The target is the YcgL domain-containing protein CSA49_04185 from a Gammaproteobacteria bacterium.

Target sequence: MTEPSVSSKILCSIYRSSKQEGMYIYVPKEQGLEQVPDTLLKKIGTSEHVMDLLLTADRTLARADVNEVMQQLSEQGFYLQMPPGDSLKNSF

Starting nanobody, numbered sequentially along the chain: QVQLQESGGGLEQPGGSLRLSCATSGVTLKLDAIGWYRQAPGKQRELVATFFTYIGEVYADFVEGRFTISRDNAKNTVYLQMNGLRPEDTAVYYCHAGLRRPGSVPVTDYWGQGTQVTVSS

The two are predicted to dock like this:
């Protein structure tokens, strides 16, 4: 019954893409968009702040595994939520 | 024309319950978000509970399991069941919808008039 180490809590900010419906970017609130590559920022377009959200391992997200989101926020400083389907692949 | 009509506010005792309703009409637009925000005197408006199409069902931390958002799509109505009311829940509660035109990316926010919830100290 031994559980892995408890995941941390991450306060994130969620921004909406101005270029693609259903595309969002999550970033740690402290860092904001500072760690997001410029090429990705150009692809997202003007980002509109939607909300701040505290992520924990037990939160449910509609289109993502919260643990995956928290891992990517920790590892690279952002998480890109794609619209349904393969729209990003077609954009490149 | 999009219209949001709140009802169900009122005066309650601590520990009491209220159910807020928001009837929506004019919804030929695509739904991005629908739910509830609140604003107490002297404070900023804050999210209480909202369905976001692409993010999910989101509750503010202060809800602490006391409130439940739900929808009846046949009636175009969203509800907020509020249990365990506290004096700090005293605020104007607003129905919010984030909608977009078909084929459009920008989301437009629509707000109801608000309904007062007062919890006596």

Every structure and every effect on binding described here was computed, and none was measured in an experiment.

The first design carried Y54V in the binder's CDR2, and predicted binding was much weaker. In the starting sequence, this tyrosine lay against target residues E21, G22, Y24, R63 and P84. It also formed a hydrogen bond with E21 and a backbone hydrogen bond with Q81. With valine, the nanobody could not be placed reliably on the target. A short, branched side chain probably could not replace either the broad ring or its polar tip.

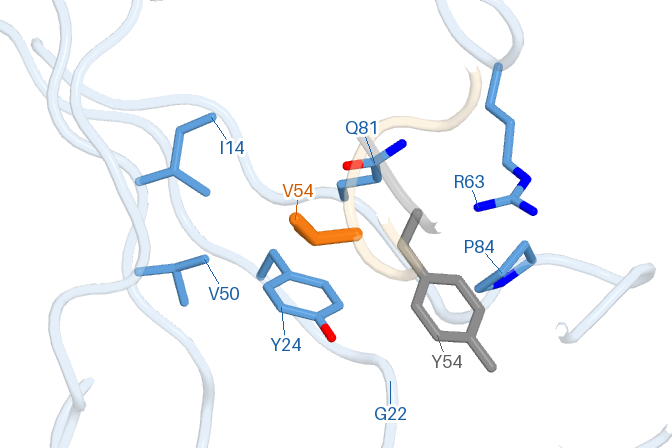
Y54V is shown near target E21's neighbour G22 and target Y24, R63, Q81 and P84, with the old side chain in gray, the new one in orange and target residues in blue. Only one of the repeated predictions is pictured each time, with dashes for its possible hydrogen bonds; the discussion ignores those that don't recur across predictions.

R100W, in CDR3, lowered predicted affinity sharply. The binder's arginine had rested against target E21 and formed a salt bridge with it, although it also sat near the like charge of target R16. Tryptophan removed that possible repulsion along with the salt bridge, and no dependable binding arrangement emerged. The attraction to E21 may have been worth more than any relief near R16.

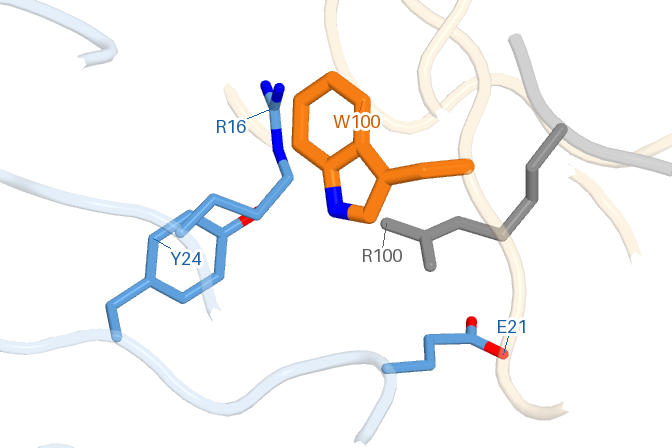
R100W is laid onto the earlier design's pose, beside target R16, E21 and Y24.

With Y59F in CDR2, predicted binding was essentially unchanged. The binder's tyrosine had only grazed target R59, and phenylalanine made no consistent contact with the target. This change removes just the hydroxyl, which appeared to contribute little at the edge of the interface. The parent sequence kept its tyrosine.

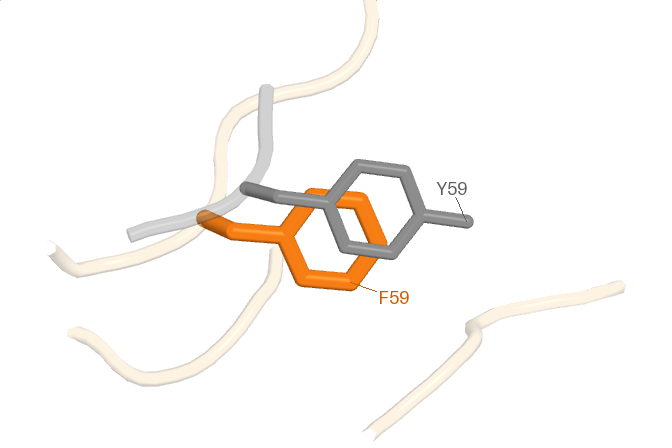
Y59F is shown with no target residue close enough to be drawn.

The design with S104Y in CDR3 was expected to be a far weaker binder. Serine had made only marginal contact with target E21, yet its replacement left the position of the nanobody uncertain. So small a contact does not explain the loss. A large ring may have crowded the nearby target loop or altered the shape of CDR3.

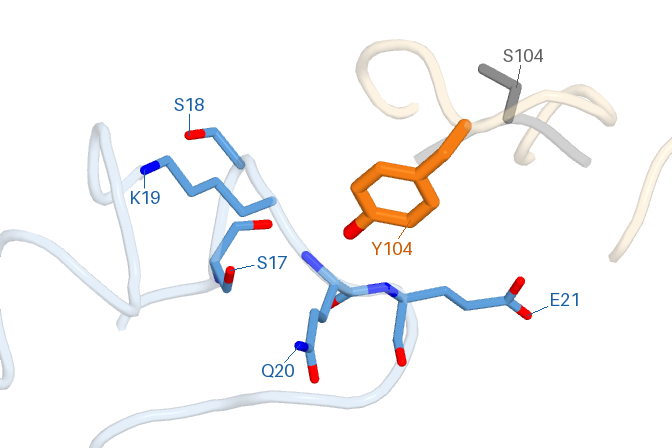
S104Y is laid onto the earlier design's pose, next to the target stretch from S17 to E21.

Y54K in CDR2 made predicted binding much weaker. A lysine might seem a natural partner for target E21, to which the binder's tyrosine had been hydrogen bonded, but the model gave no trustworthy complex. Lysine is thin and flexible, so it probably could not cover target G22, Y24 and P84 as the ring had. Its charge might also have been unwelcome near target R63.

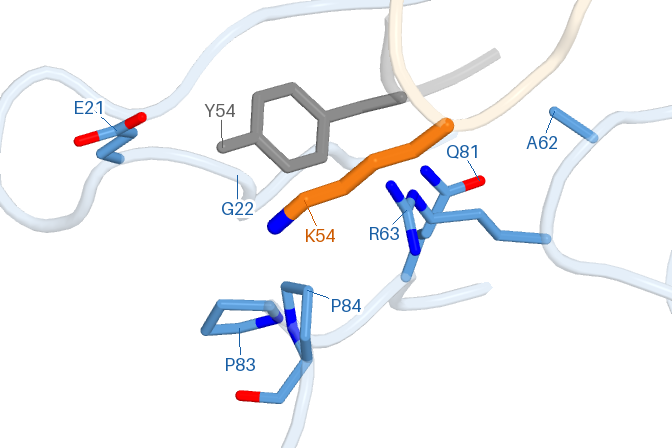
Y54K is laid onto the earlier design's pose, among target E21, G22, R63, Q81 and P84.

Predicted affinity fell steeply with V105H in CDR3. The binder's valine had nestled against the target loop formed by S18, K19 and Q20, whereas the histidine design had no well-defined placement. Even polar residues offer nonpolar surface along the carbon portions of their side chains. A compact valine may have fitted that surface better than a larger, more polar ring.

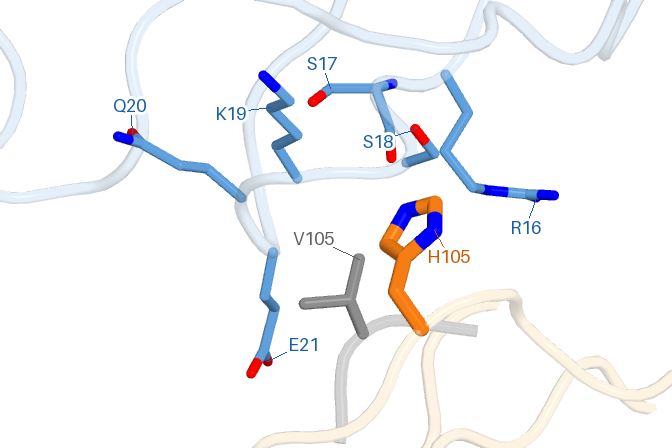
V105H is laid onto the earlier design's pose, alongside target S18, K19, Q20 and their neighbours.

F52H in CDR2 produced a large increase in predicted affinity. Phenylalanine had leaned on target V50 and M51, while histidine kept M51 and touched target Y24 in place of V50. Histidine is still flat and aromatic but is smaller and more polar, which may have suited a spot beside a tyrosine. Elsewhere, binder I55 lost contact with target Y24 and binder D32 came near the like charge of target E21. Neither shift looks favorable, so the contacts explain the gain only in part. This design became the parent sequence.

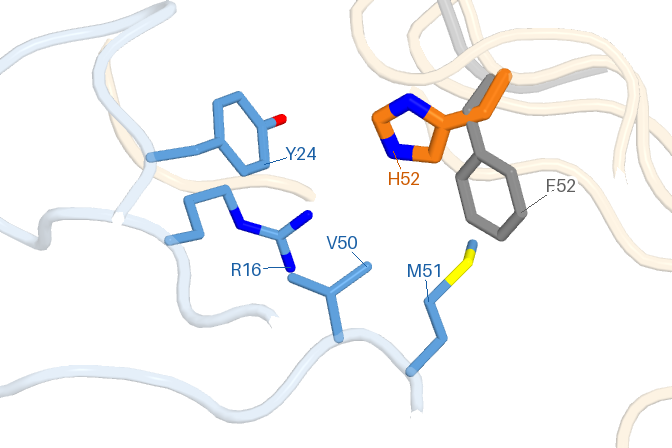
F52H is shown with target R16, Y24, V50 and M51.

Against this new parent sequence, Y54T in CDR2 weakened predicted binding. Threonine still touched target Y24, but the tyrosine's contacts with target G22 and P84 were gone, as were the hydrogen bonds with E21 and Q81. Binder D32 no longer sat near target E21, which did not make up the difference. A hydroxyl on so short a side chain apparently lacked the reach of the tyrosine's.

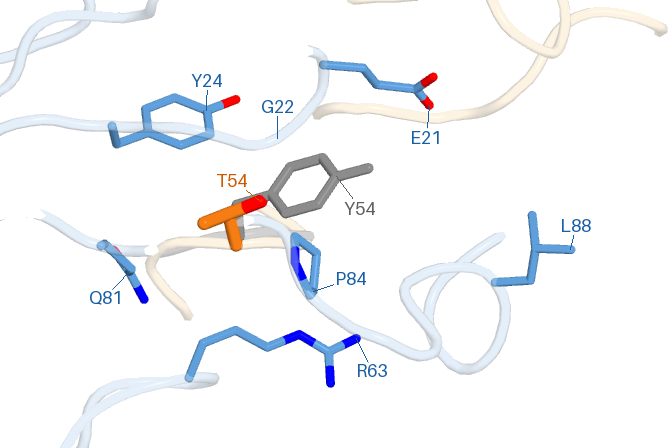
Y54T is shown amid target E21, G22, Y24, Q81 and P84.

Changing G56 to isoleucine in CDR2, written G56I, gave a design expected to be a much weaker binder. Glycine had only brushed target A62, and with isoleucine the complex could not be modelled with confidence. The adjacent binder residue, I55, had formed a main-chain hydrogen bond with the main chain of A62 in the starting design. Glycine may have supplied the space or backbone flexibility for this close approach.

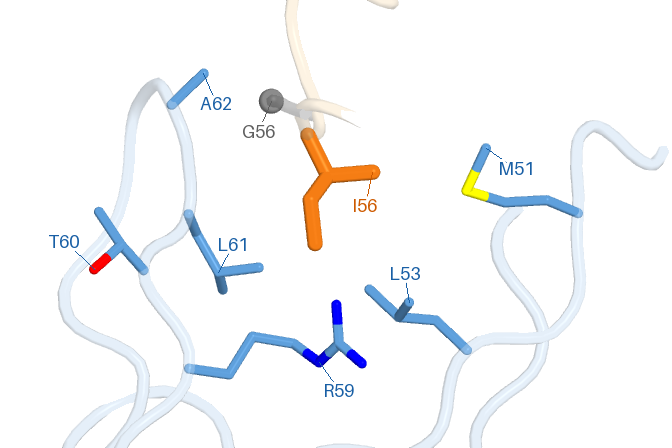
G56I is shown near target M51, L53 and the loop from R59 to A62.

For Y54I in CDR2, predicted binding was far weaker than for the parent sequence. No reliable arrangement replaced the one in which tyrosine had covered target G22, Y24 and P84 and hydrogen bonded with E21 and Q81. Valine, lysine, threonine and isoleucine had now all fallen short here. Hydrophobicity, length or a hydroxyl alone seemed insufficient, which suggested that the site favored tyrosine's combination of a flat ring and a distant polar group.

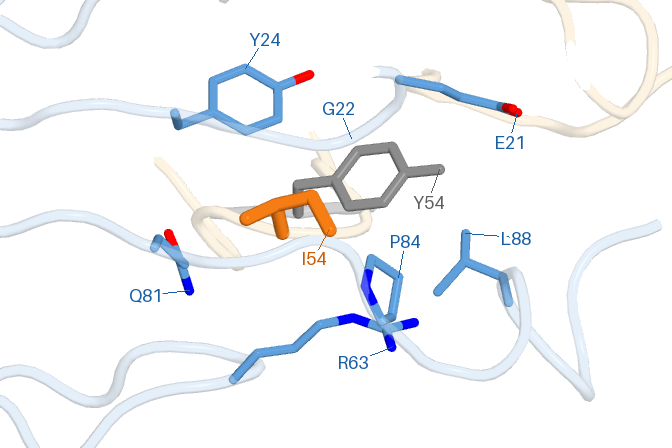
Y54I is shown with target E21, G22, Y24, Q81 and P84 around it.

E57R reversed a charge in CDR2 and left predicted affinity about where it was. Glutamate had been in slight contact with target R59, and arginine was in equally slight contact with target T60. Binder D109 was no longer close to the like charge of target E48, with no evident benefit. Tolerance of either charge suggested a side chain facing mostly solvent, and the change was not kept.

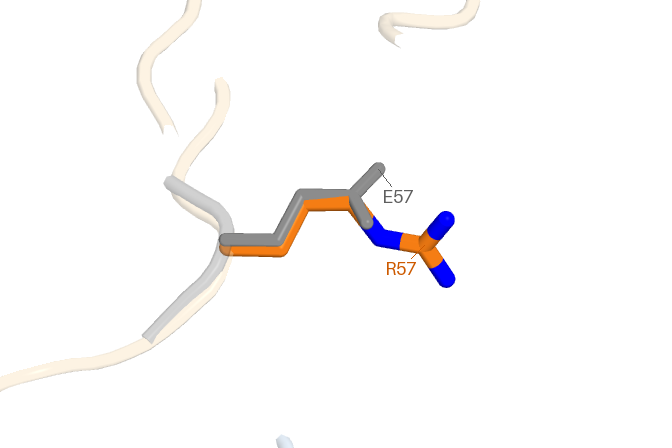
E57R is shown without target residues, as none is close enough to be drawn.

Predicted binding was stronger with V58I in CDR2. Valine and isoleucine both lay against target M51 and L53, a hydrophobic patch on a strand. Isoleucine keeps valine's branched shape and adds one carbon, so it probably filled the space over the same partners more completely. The change joined F52H in the parent sequence.

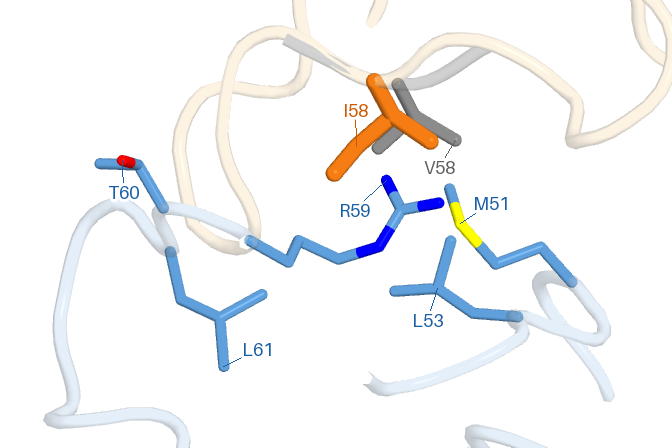
V58I is shown beside target M51, L53 and the nearby R59, T60 and L61.

D32E in CDR1 made no appreciable difference to predicted binding. In the parent sequence, the binder's aspartate sat near the like charge of target E21. The longer glutamate instead formed a salt bridge with target R16 and a hydrogen bond with target Y24, as aspartate had in the starting design. These contacts looked attractive, but the cost of shedding water and fixing a flexible side chain may have offset them. Aspartate was retained.

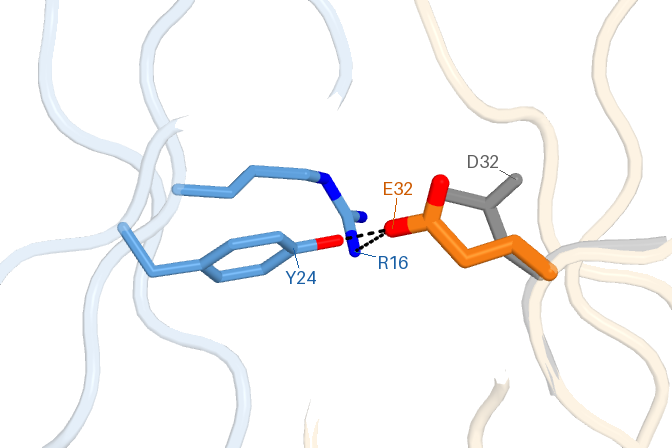
D32E is shown with target R16 and Y24.

A large decrease in predicted affinity followed V107Q in CDR3. Valine had pressed against target R16, and glutamine did too, so the contacts alone do not account for the result. One possibility is that valine gave a better nonpolar surface for the arginine's carbon chain. Its branched shape may also have helped hold CDR3 in place.

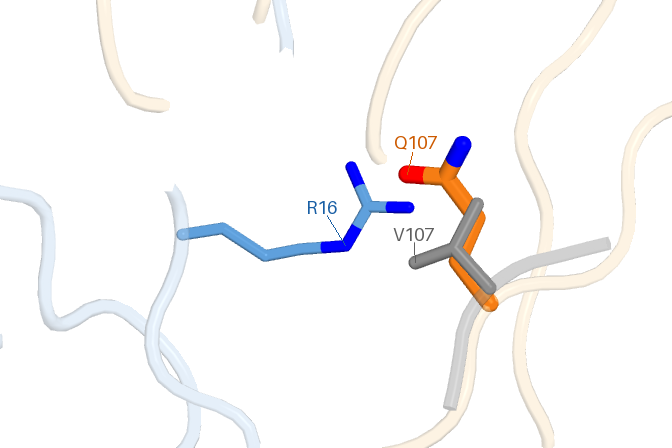
V107Q is shown next to target R16.

The design with R100K in CDR3 was expected to be a weaker binder. Lysine preserved both the close contact and the salt bridge with target E21. Elsewhere, binder D32 traded its proximity to E21 for a salt bridge with target R16, and binder V105 and R71 gained contacts with target E21 and F92, respectively. These additions do not explain a loss. Arginine's broad, flat charged group may simply have engaged E21 better than lysine's small amine.

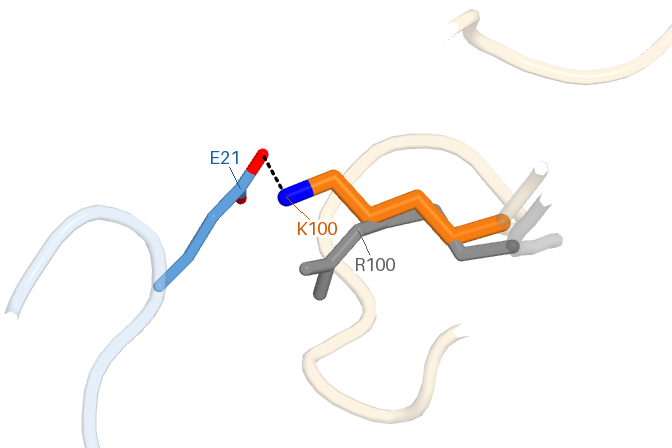
R100K is shown with target E21.

T50L in CDR2 decreased predicted affinity. Threonine and leucine each made only glancing contact with target M51, so the added hydrophobic bulk bought no new packing. Binder D32 again exchanged its position near target E21 for a salt bridge with target R16. The contacts leave the decrease unexplained, though leucine may have disturbed neighbouring side chains within the binder.

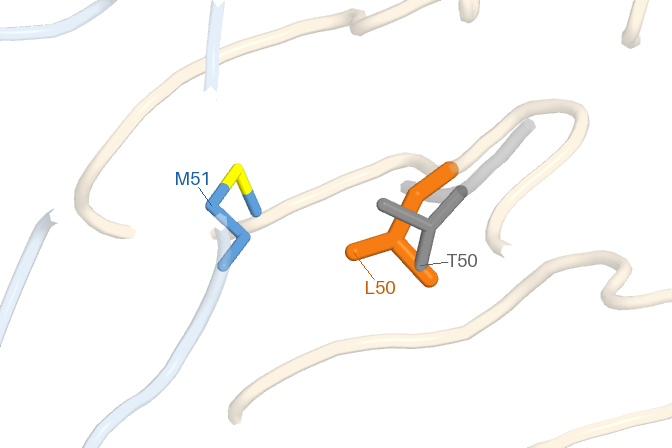
T50L is shown near target M51.

With R100Y in CDR3, predicted binding was much weaker. The arginine's packing and salt bridge with target E21 gave way to a complex with no settled arrangement. Both neutral aromatic residues tried here caused large losses, while lysine caused a more moderate one. That pattern suggested that positive charge mattered most, with arginine's shape adding a further advantage.

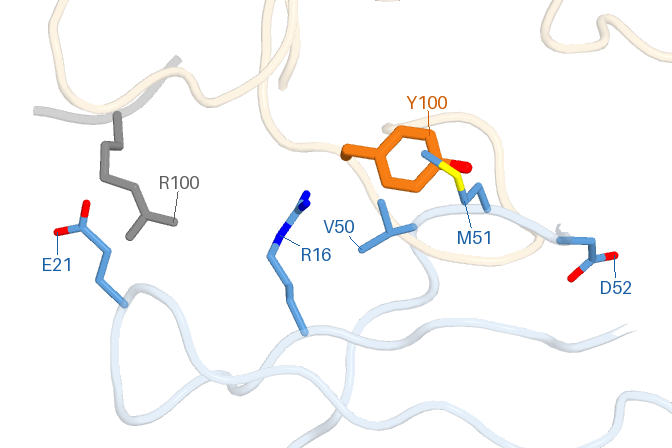
R100Y is laid onto the earlier design's pose, near target R16, E21, V50 and M51.

The best design overall combined F52H and V58I. It was expected to be a far stronger binder than the starting nanobody, and its interface was modelled with confidence.

Final sequence: QVQLQESGGGLEQPGGSLRLSCATSGVTLKLDAIGWYRQAPGKQRELVATFHTYIGEIYADFVEGRFTISRDNAKNTVYLQMNGLRPEDTAVYYCHAGLRRPGSVPVTDYWGQGTQVTVSS

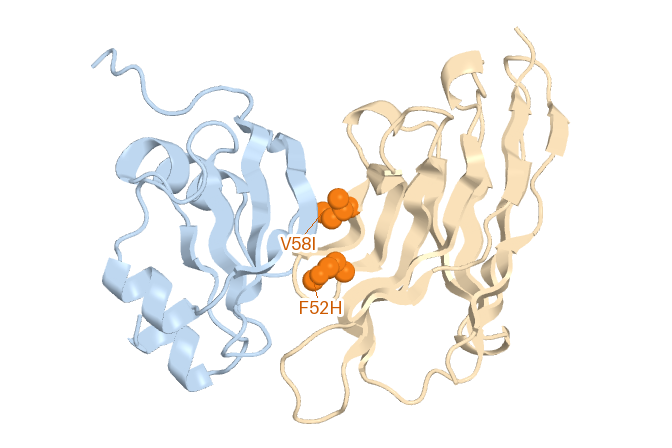
The whole final complex is shown with the target in pale blue, the binder in pale orange and the side chains changed by F52H and V58I as orange spheres.

The predictions favored a binder whose CDR2 covered target Y24 and the hydrophobic strand residues I14, M51 and L53. They preferred histidine to phenylalanine at binder position 52, beside target Y24, and isoleucine to valine at position 58, over target M51 and L53. Binder I55, never varied, covered target I14, Y24 and M51 and paired its backbone with A62. Position 54 called for tyrosine, spanning target E21, G22, Y24, Q81 and P84.

Target E21 was the main charged anchor in the models, forming salt bridges with binder R100 and the unvaried K30, and arginine outperformed every alternative tried at position 100. Compact, nonpolar valines were favored at binder positions 105 and 107, against the target's S18 to Q20 loop and R16. The predictions argued against bulkier side chains at binder positions 50, 56 and 104, polar replacements for those valines, and loss of either Y54 or R100. The changes tried at binder positions 32, 57 and 59 made little difference, and an extra salt bridge with target R16 did not by itself signal stronger predicted binding.